# Mutating a nanobody against a Vibrionaceae 8-oxo-dGTP diphosphatase

How do you grip a surface where aromatic rings and aliphatic side chains lie among charged and polar groups? This site on 8-oxo-dGTP diphosphatase from Vibrionaceae, built from strands and adjoining loops, poses that problem. Covering nonpolar surface is generally favorable, but a polar group stripped of water needs a new partner.

Target sequence: MTIAKPHVIVVAGVIEKQGYYFIAQRFDDASQGGLWEFPGGKVEQGETPIQALERELSEELSITTTTGMWLADSVFDYGDKVVELKGYLSHWRQGDIMLNSHQKIAWVSLRQLADYQFCAADYPIIAALQQYIASRDSDIS

Starting nanobody: EVQLVESGGGVVQPGGSLRLSCVASRIDVSTDTIAWYRQTPGNQRDWLATIYNAGITDYADSVKGRFTVSRDNAKNTVYLQMNSLRPEDTALYYCRDVNGNYWGQGTLVTVSS

The predicted pose of the binder on its target:
């Protein structure tokens, strides 16, 4: 009898400030090392996805956030596990950003996202963000 | 060996102004997020201001409107302009490269009559 491949629920927050989006680079020696991501982490037992995201952003970046609109789910099979990444808009409320879990950060425009190599699971979140902003801007004009 | 060197601290009367400098070596301030903090004896460091790689700035409520962070990429330097100084601004002021978590040694600012 083969043990089923682990399925991990992960959350990610898309933080916006003045038309720029926050991305962070994983440490070189980590799994997916050196790749960029929207920050977040695993949903722990007893948490909702929103609770996990706000906790992870507090732990990783030392900031208080609130969670906005869901953007997309991304399901990716890394071979040894399946990751379900739930992407949300995230609103920075208080605190200053500290790099407790990443080697580098950047604030980038939508166009600039293409200049970075992301973890595979993050690309559907990028696509959903691009679609959301395009739809919003069309409605406003 | 990354170094951040703060300077420009000193003694100033209430209502006065000072400009602090943070000169960086072995990192590029134009690509990094740089922040200013201050610390009084026996207390944690307080965040004051940040300048991000995109040129966006952010400030703590206690200094908003009085302090301005800026940078000069040609000199690899970040500045903190401090206006309308108060005795409670007396502290050791640090700059930090957030990307690599590097700290300077600090420069002392004393505001007293």
């Amino acid at each position: 009898m083969t043990i089923a491949k682990p399925h991990v629920i992960v959350v990610a927050g898309v933080i916006e400030k003045q038309g720029y989006y926050f991305i962070a680079q994983r440490f070189d020696d980590a799994s997916q090392g050196g790749l960029w991501e929207f920050p977040g982490g695993k949903v722990e037992q007893g948490e909702t996805p929103i609770q996990a995201l706000e906790r992870e952003l507090s732990e990783e970046l030392s900031i208080t956030t609130t969670t906005g609109m869901w953007l997309a789910d991304s399901v990716f099979d890394y071979g040894d596990k399946v990751v379900e990444l739930k992407g949300y808009l995230s609103h920075w409320r208080q605190g200053d950003i500290m790099l407790n879990s990443h080697q580098k950060i950047a604030w980038v425009s939508l166009r600039q996202l293409a200049d970075y190599q992301f973890c595979a699971a993050d690309y559907p979140i990028i696509a959903a963000l691009q679609q959301y902003i395009a739809s919003r801007d069309s409605d406003i004009s | 060996e990354v170094q951040l060197v703060e300077s420009g601290g000193g003694v100033v009367q209430p209502g006065g102004s000072l400009r602090l400098s943070c000169v960086a070596s072995r990192i590029d301030v134009s690509t990094d997020t740089i922040a200013w903090y201050r610390q009084t004896p026996g207390n944690q460091r307080d965040w004051l201001a940040t300048i991000y790689n995109a040129g966006i700035t952010d400030y703590a409520d206690s200094v908003k409107g009085r302090f301005t962070v800026s940078r000069d990429n040609a000199k690899n330097t970040v500045y903190l302009q401090m206006n309308s100084l108060r005795p409670e601004d007396t502290a050791l002021y640090y700059c930090r490269d957030v990307n690599g978590n590097y700290w300077g040694q600090g420069t002392l600012v004393t505001v007293s009559s």

Every structure and binding change here is a computational prediction, not a measurement. Residues are numbered sequentially along each chain, without an antibody numbering scheme.

At the start, the binder's CDR2 loop lies against target Lys17, Gln18, Tyr20, Trp92, Ala106 and Trp107. CDR3 meets target Met98, Leu99, Lys104 and Ile105, and the framework reaches target Asp96. Each mutant is made from, and compared with, the best design so far, called the parent.

## I56V + G100L

For the I56V + G100L mutant, predicted binding deteriorates. In the parent, CDR2 Ile56 rests against target Lys17, Gln18 and Tyr20, while CDR3 Gly100 grazes target Gln103. The mutant has no reliable pose. Either trimming a methyl group from Ile56 or replacing a flexible glycine with bulky leucine could be responsible, and neither mutation is kept.

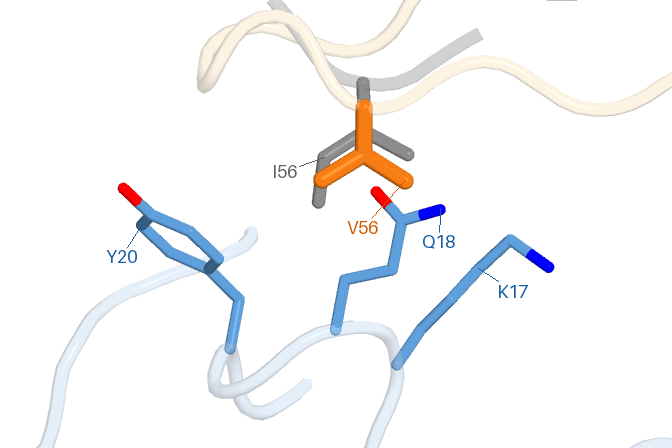
I56V beside target Lys17, Gln18 and Tyr20, with the old side chain in gray, the new one in orange and target residues in blue. Only one of the repeated predictions is pictured each time, with dashes for its possible hydrogen bonds; a bond that most other predictions lack is treated as absent in the text.

## N99I

Predicted binding after N99I is worse than the parent's. Asn99 in CDR3 lies against target Lys104 and hydrogen-bonds to the backbone of target Ile105. An isoleucine side chain cannot make that bond, which may be why the mutant cannot be placed with confidence. Asn99 stays.

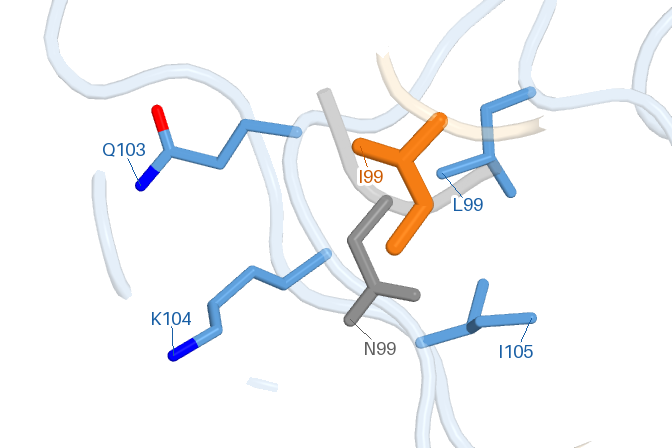
N99I with target Leu99, Gln103, Lys104 and Ile105.

## Y52S

For the Y52S mutant, we'd expect weaker binding than the parent's. The ring of CDR2 Tyr52 meets two target tryptophans, Trp92 and Trp107. Serine retains a hydroxyl but probably offers too little surface to span them. No convincing pose emerges, and the starting design remains the parent.

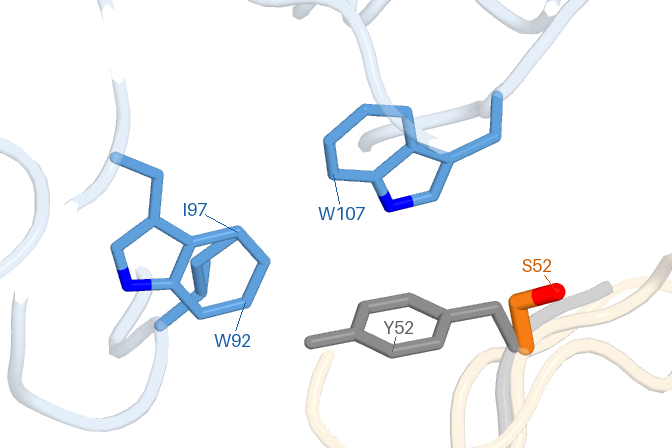
Y52S laid onto the parent's pose, with target Trp92, Ile97 and Trp107.

## A54V + G55D

In the A54V + G55D mutant, the modelled interaction is greatly strengthened. In CDR2, Ala54 touches only target Tyr20, whereas Val54 also reaches target Trp107. Neighboring Gly55 has no steady partner, and Asp55 just brushes target Gln18.

Elsewhere, binder Asp58 gains contact with target Trp92, binder Tyr37 loses its hydrogen bond to target Asp96, and binder Arg96 leaves target Met98. Valine may cover the aromatic patch better, and aspartate may restrict the loop's flexibility, but this mutant cannot divide the credit. Both mutations enter the new parent.

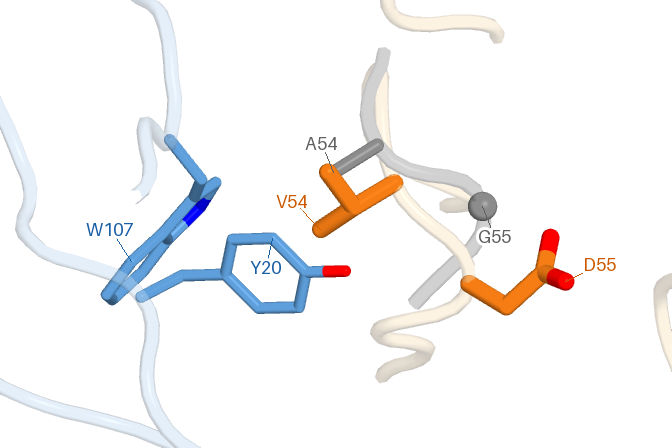
A54V + G55D with target Tyr20 and Trp107.

## I56T

Here we examine I56T, which sharply diminishes predicted binding. In this parent, binder Ile56 nestles against target Lys17, Tyr20 and Trp107. Threonine branches like isoleucine but is smaller and carries a hydroxyl, probably a poor match for two rings and lysine's hydrocarbon stem. The mutant's pose is uncertain, and it is discarded.

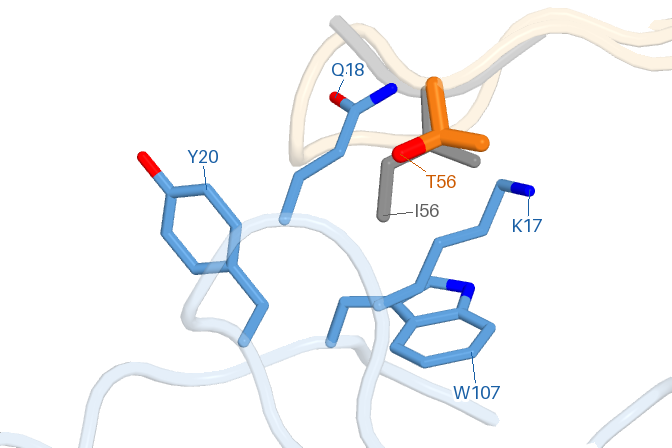
I56T laid onto the parent's pose, with target Lys17, Gln18, Tyr20 and Trp107.

## N99Q

With N99Q, the binder is predicted to hold the target less firmly. Glutamine carries asparagine's amide one methylene farther out. Binder Gln99 settles against target Leu99, giving up the contact with target Lys104 and the bond to the target's Ile105 backbone. The amide apparently needs a particular reach, so the parent keeps Asn99.

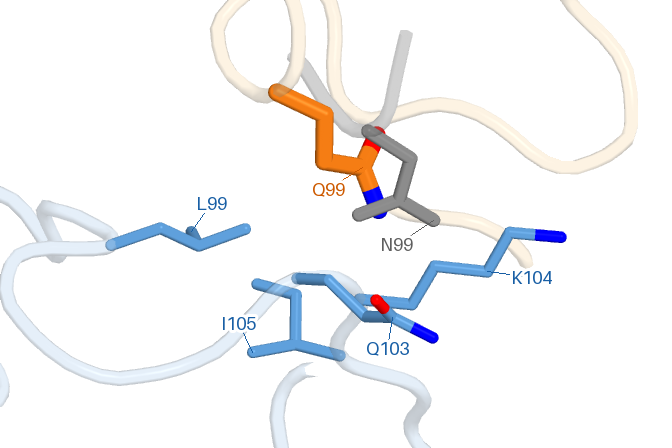
N99Q with target Leu99, Gln103, Lys104 and Ile105.

## N99I on the A54V + G55D parent

For N99I in this background, computed binding deteriorates severely. Binder Asn99 still touches target Lys104 and bonds to the target's Ile105 backbone, and isoleucine again yields no dependable pose. The gains in CDR2 do not seem to make this CDR3 contact dispensable. The parent is unchanged.

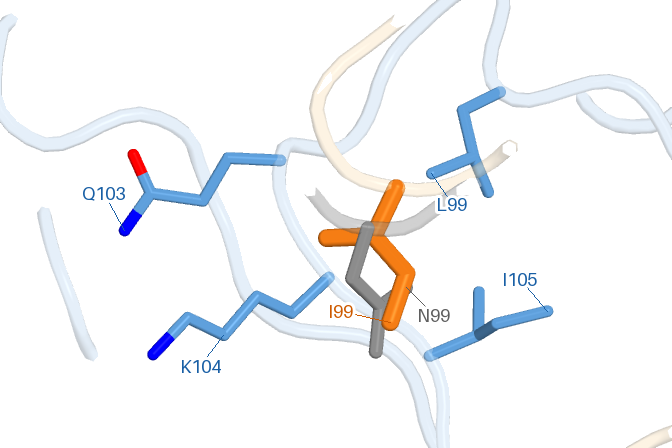
N99I among target Leu99, Gln103, Lys104 and Ile105.

## I34M + V98L

Modelled binding after I34M + V98L is worse than the parent's. Position 34 in CDR1 makes no steady target contact with either side chain. In CDR3, Val98 sits against target Leu99, but Leu98 only skims target Ile97 and Leu99, and binder Asn99 loses its bond to the target backbone. Leucine may displace the loop, or methionine may act indirectly through the nanobody's fold. Neither is retained.

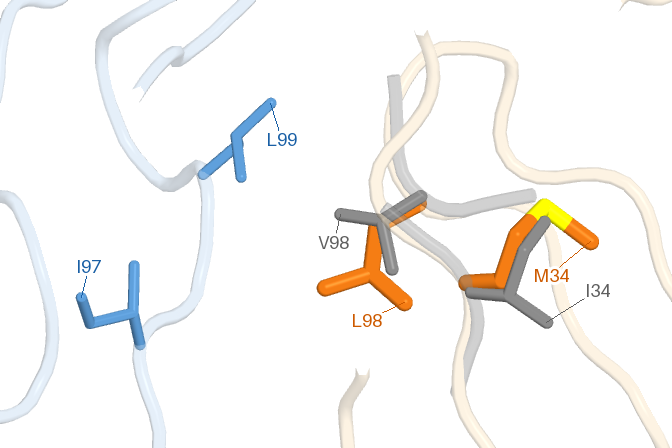
I34M + V98L with target Ile97 and Leu99.

## I56Q

For the I56Q mutant, we'd expect far weaker binding than the parent's. Glutamine brings a flexible, polar side chain to the spot where binder Ile56 meets target Lys17, Tyr20 and Trp107, and no trustworthy pose results. Length is apparently no substitute for a compact nonpolar surface. Ile56 stays.

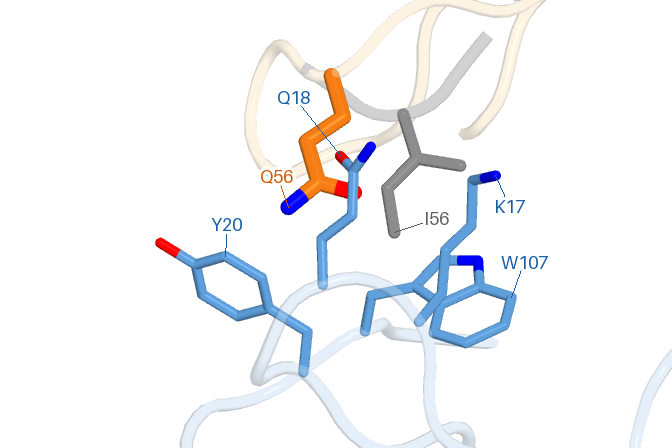
I56Q with target Lys17, Gln18, Tyr20 and Trp107.

## I56S

In the I56S mutant, the predicted interaction is greatly weakened. Serine is both small and polar, so it probably forfeits most of isoleucine's packing against target Lys17, Tyr20 and Trp107. The binder's placement becomes unreliable, and the parent stands.

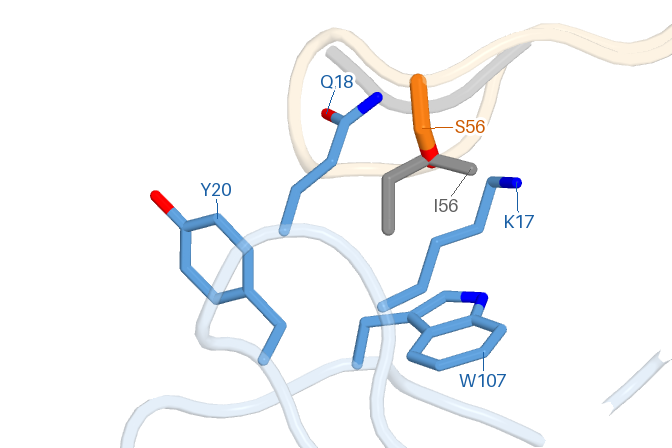
I56S laid onto the parent's pose, with target Lys17, Gln18, Tyr20 and Trp107.

## T33I

Here we examine T33I, which enhances predicted binding. Thr33 in CDR1 makes only glancing contact with target Ile105, whereas Ile33 packs against it. Exchanging a hydroxyl for an ethyl group preserves the branching and adds nonpolar reach, plausibly closing a gap beside an aliphatic partner. This mutant becomes the parent.

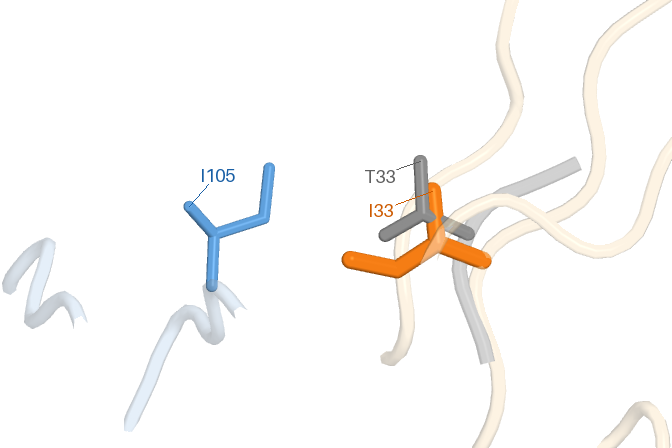
T33I beside target Ile105.

## Y52W + N99W

With Y52W + N99W, the binder is expected to hold the target far less firmly. Binder Tyr52 now contacts target Trp92, Ile97 and Trp107, while binder Asn99 maintains its bond to target Ile105. The double mutant has no well-defined pose. A large indole could crowd either position, and at 99 it also replaces the bonding amide, but the effects cannot be separated. Both mutations are dropped.

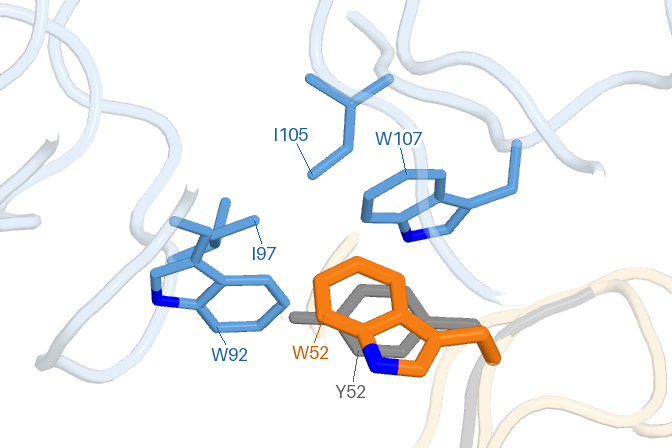
Y52W with target Trp92, Ile97, Ile105 and Trp107.

## N99V

For the N99V mutant, predicted binding deteriorates steeply. Valine is close to asparagine in size, yet its side chain cannot hydrogen-bond to the target's Ile105 backbone, and no credible pose is found. Together with the isoleucine and glutamine results, this suggests that both polarity and geometry matter here. Asn99 remains.

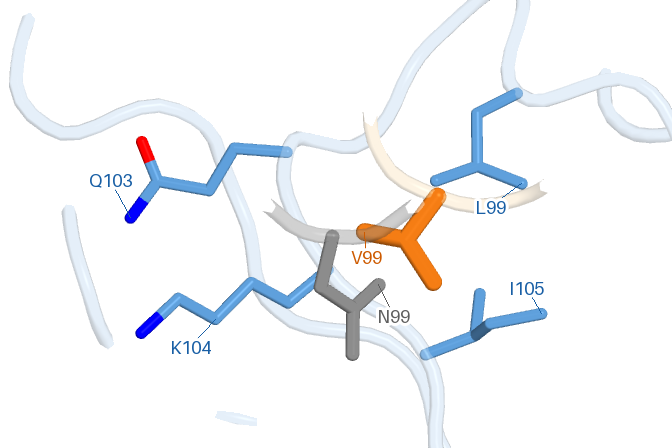
N99V with target Leu99, Gln103, Lys104 and Ile105.

## D58I

Computed binding after D58I is better than the parent's. This CDR2 position leans on target Trp92 before and after, so the difference probably lies in the quality of the contact. Aspartate is costly to remove from water, whereas isoleucine readily covers an indole ring. D58I is carried forward.

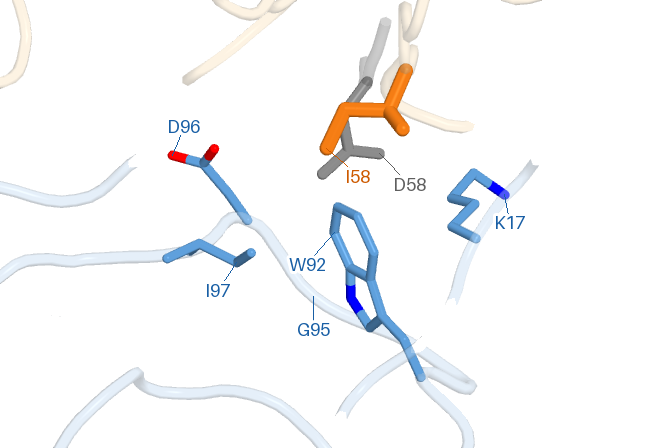
D58I with target Lys17, Trp92, Gly95, Asp96 and Ile97.

## I33V + Y52A

For the I33V + Y52A mutant, we'd expect much weaker binding than the parent's. Binder Val33 still meets target Ile105. Binder Ala52 retains target Trp107 but loses target Trp92 and Ile97, and binder Val54 slips off target Trp107.

New framework contacts, a hydrogen bond from Tyr37 to target Asp96 and packing of Trp47 against target Gly95, do not compensate. The missing ring is a plausible cause, given Y52S, although I33V may contribute. The parent is retained.

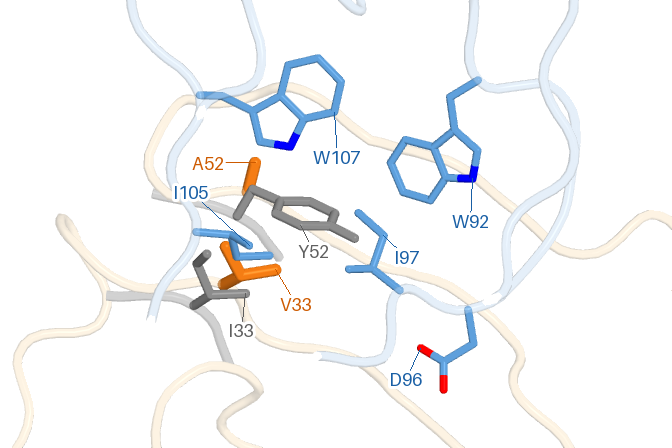
I33V + Y52A with target Trp92, Asp96, Ile97, Ile105 and Trp107.

## D55G + I58D

In the D55G + I58D mutant, the modelled interaction is greatly weakened. Both positions revert to their starting residues: binder Gly55 loses the faint touch on target Gln18, and binder Asp58 still meets target Trp92. The drop is larger than the earlier gain from D58I, hinting that Asp55 also helps, though its sparse contact does not explain how. Neither reversion is kept.

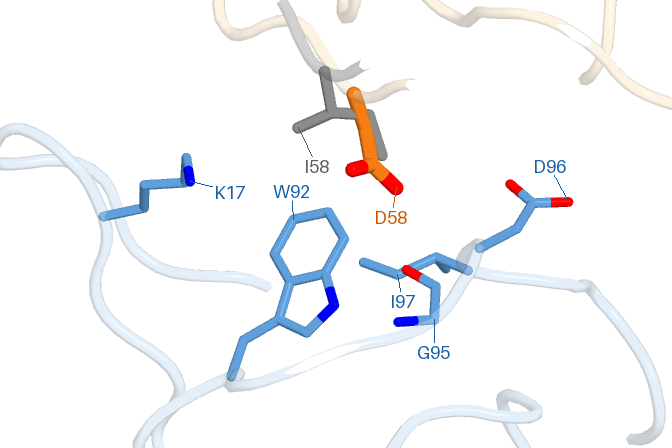
I58D with target Lys17, Trp92, Gly95, Asp96 and Ile97.

## I56V

Here we examine I56V alone, which strongly diminishes predicted binding. Binder Val56 keeps target Lys17 but no longer reaches target Tyr20 or Trp107. Since valine is also nonpolar and branched, isoleucine's extra carbon seems necessary to reach the rings. The parent keeps Ile56.

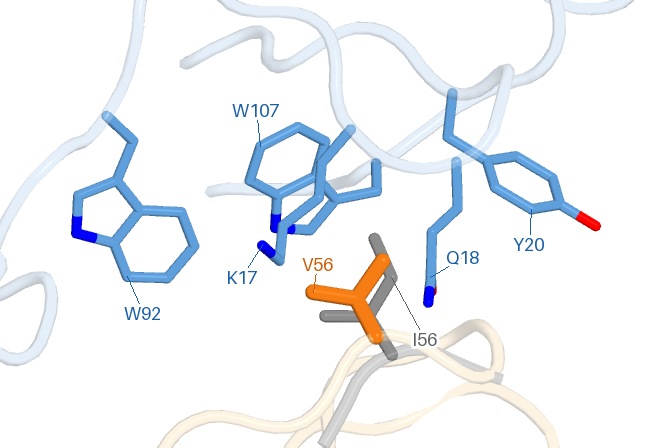
I56V with target Lys17, Gln18, Tyr20, Trp92 and Trp107.

## N53Q + V54W

With N53Q + V54W, the binder is predicted to hold the target less firmly. In CDR2, Gln53 preserves Asn53's contact with target Ala106 and its hydrogen bond to the target's Trp107 backbone. Binder Trp54 keeps target Tyr20, trades packing against target Trp107 for a bond to its backbone, and both touches and hydrogen-bonds to target Gln112.

These contacts do not readily explain the decline, though the lost packing or a more flexible glutamine might outweigh the added bonds. Neither mutation is adopted.

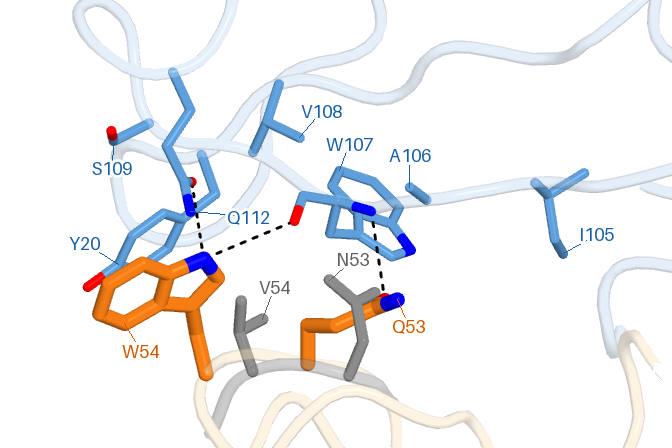
N53Q + V54W with target residues including Tyr20, Ala106, Trp107 and Gln112.

## The resulting design

The best design overall carries T33I + A54V + G55D + D58I. Its predicted binding is far better than the starting nanobody's, and its interface is modelled with moderate confidence.

Final sequence: EVQLVESGGGVVQPGGSLRLSCVASRIDVSTDIIAWYRQTPGNQRDWLATIYNVDITIYADSVKGRFTVSRDNAKNTVYLQMNSLRPEDTALYYCRDVNGNYWGQGTLVTVSS

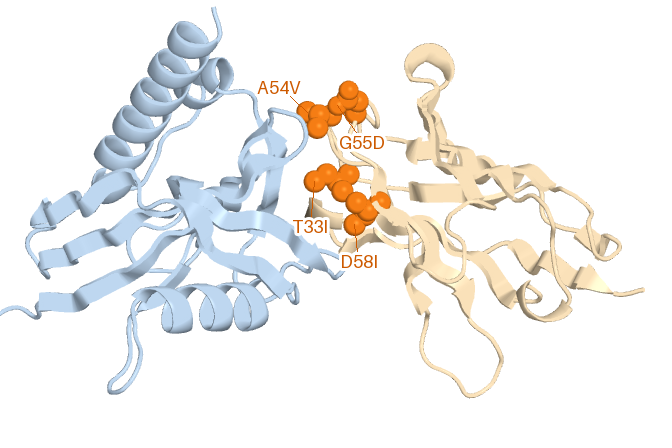
The whole final complex, with the target in pale blue, the binder in pale orange and side chains that differ from the start as orange spheres.

## What this target wants from a binder

The predictions favor a closely fitted nonpolar surface over the target's aromatic patch. Binder Tyr52 supplies a ring spanning target Trp92, Ile97 and Trp107, while binder Val54 and Ile56 cover target Tyr20 and Trp107. Isoleucine also suits binder position 58, against target Trp92, and binder position 33, against target Ile105. Binder Asp55 appears worth keeping despite making little contact.

Hydrogen bonds border this packing. Binder Asn53 and Asn99 engage the target backbone at Trp107 and Ile105, respectively, and no replacement tried at 99 matches asparagine. Binder Trp47 and Thr50 bond to target Asp96 in the final model, though their importance is untested.

The predictions argue against shortening binder Ile56 or making it polar, removing the ring at 52, returning aspartate to 58, and lengthening or removing the amide at 99. Mutants that introduce tryptophan also fare worse, although each carries a second mutation. Overall, they favor modest nonpolar additions beside the target's hydrophobic residues, with the hydrogen bonds to its backbone left intact.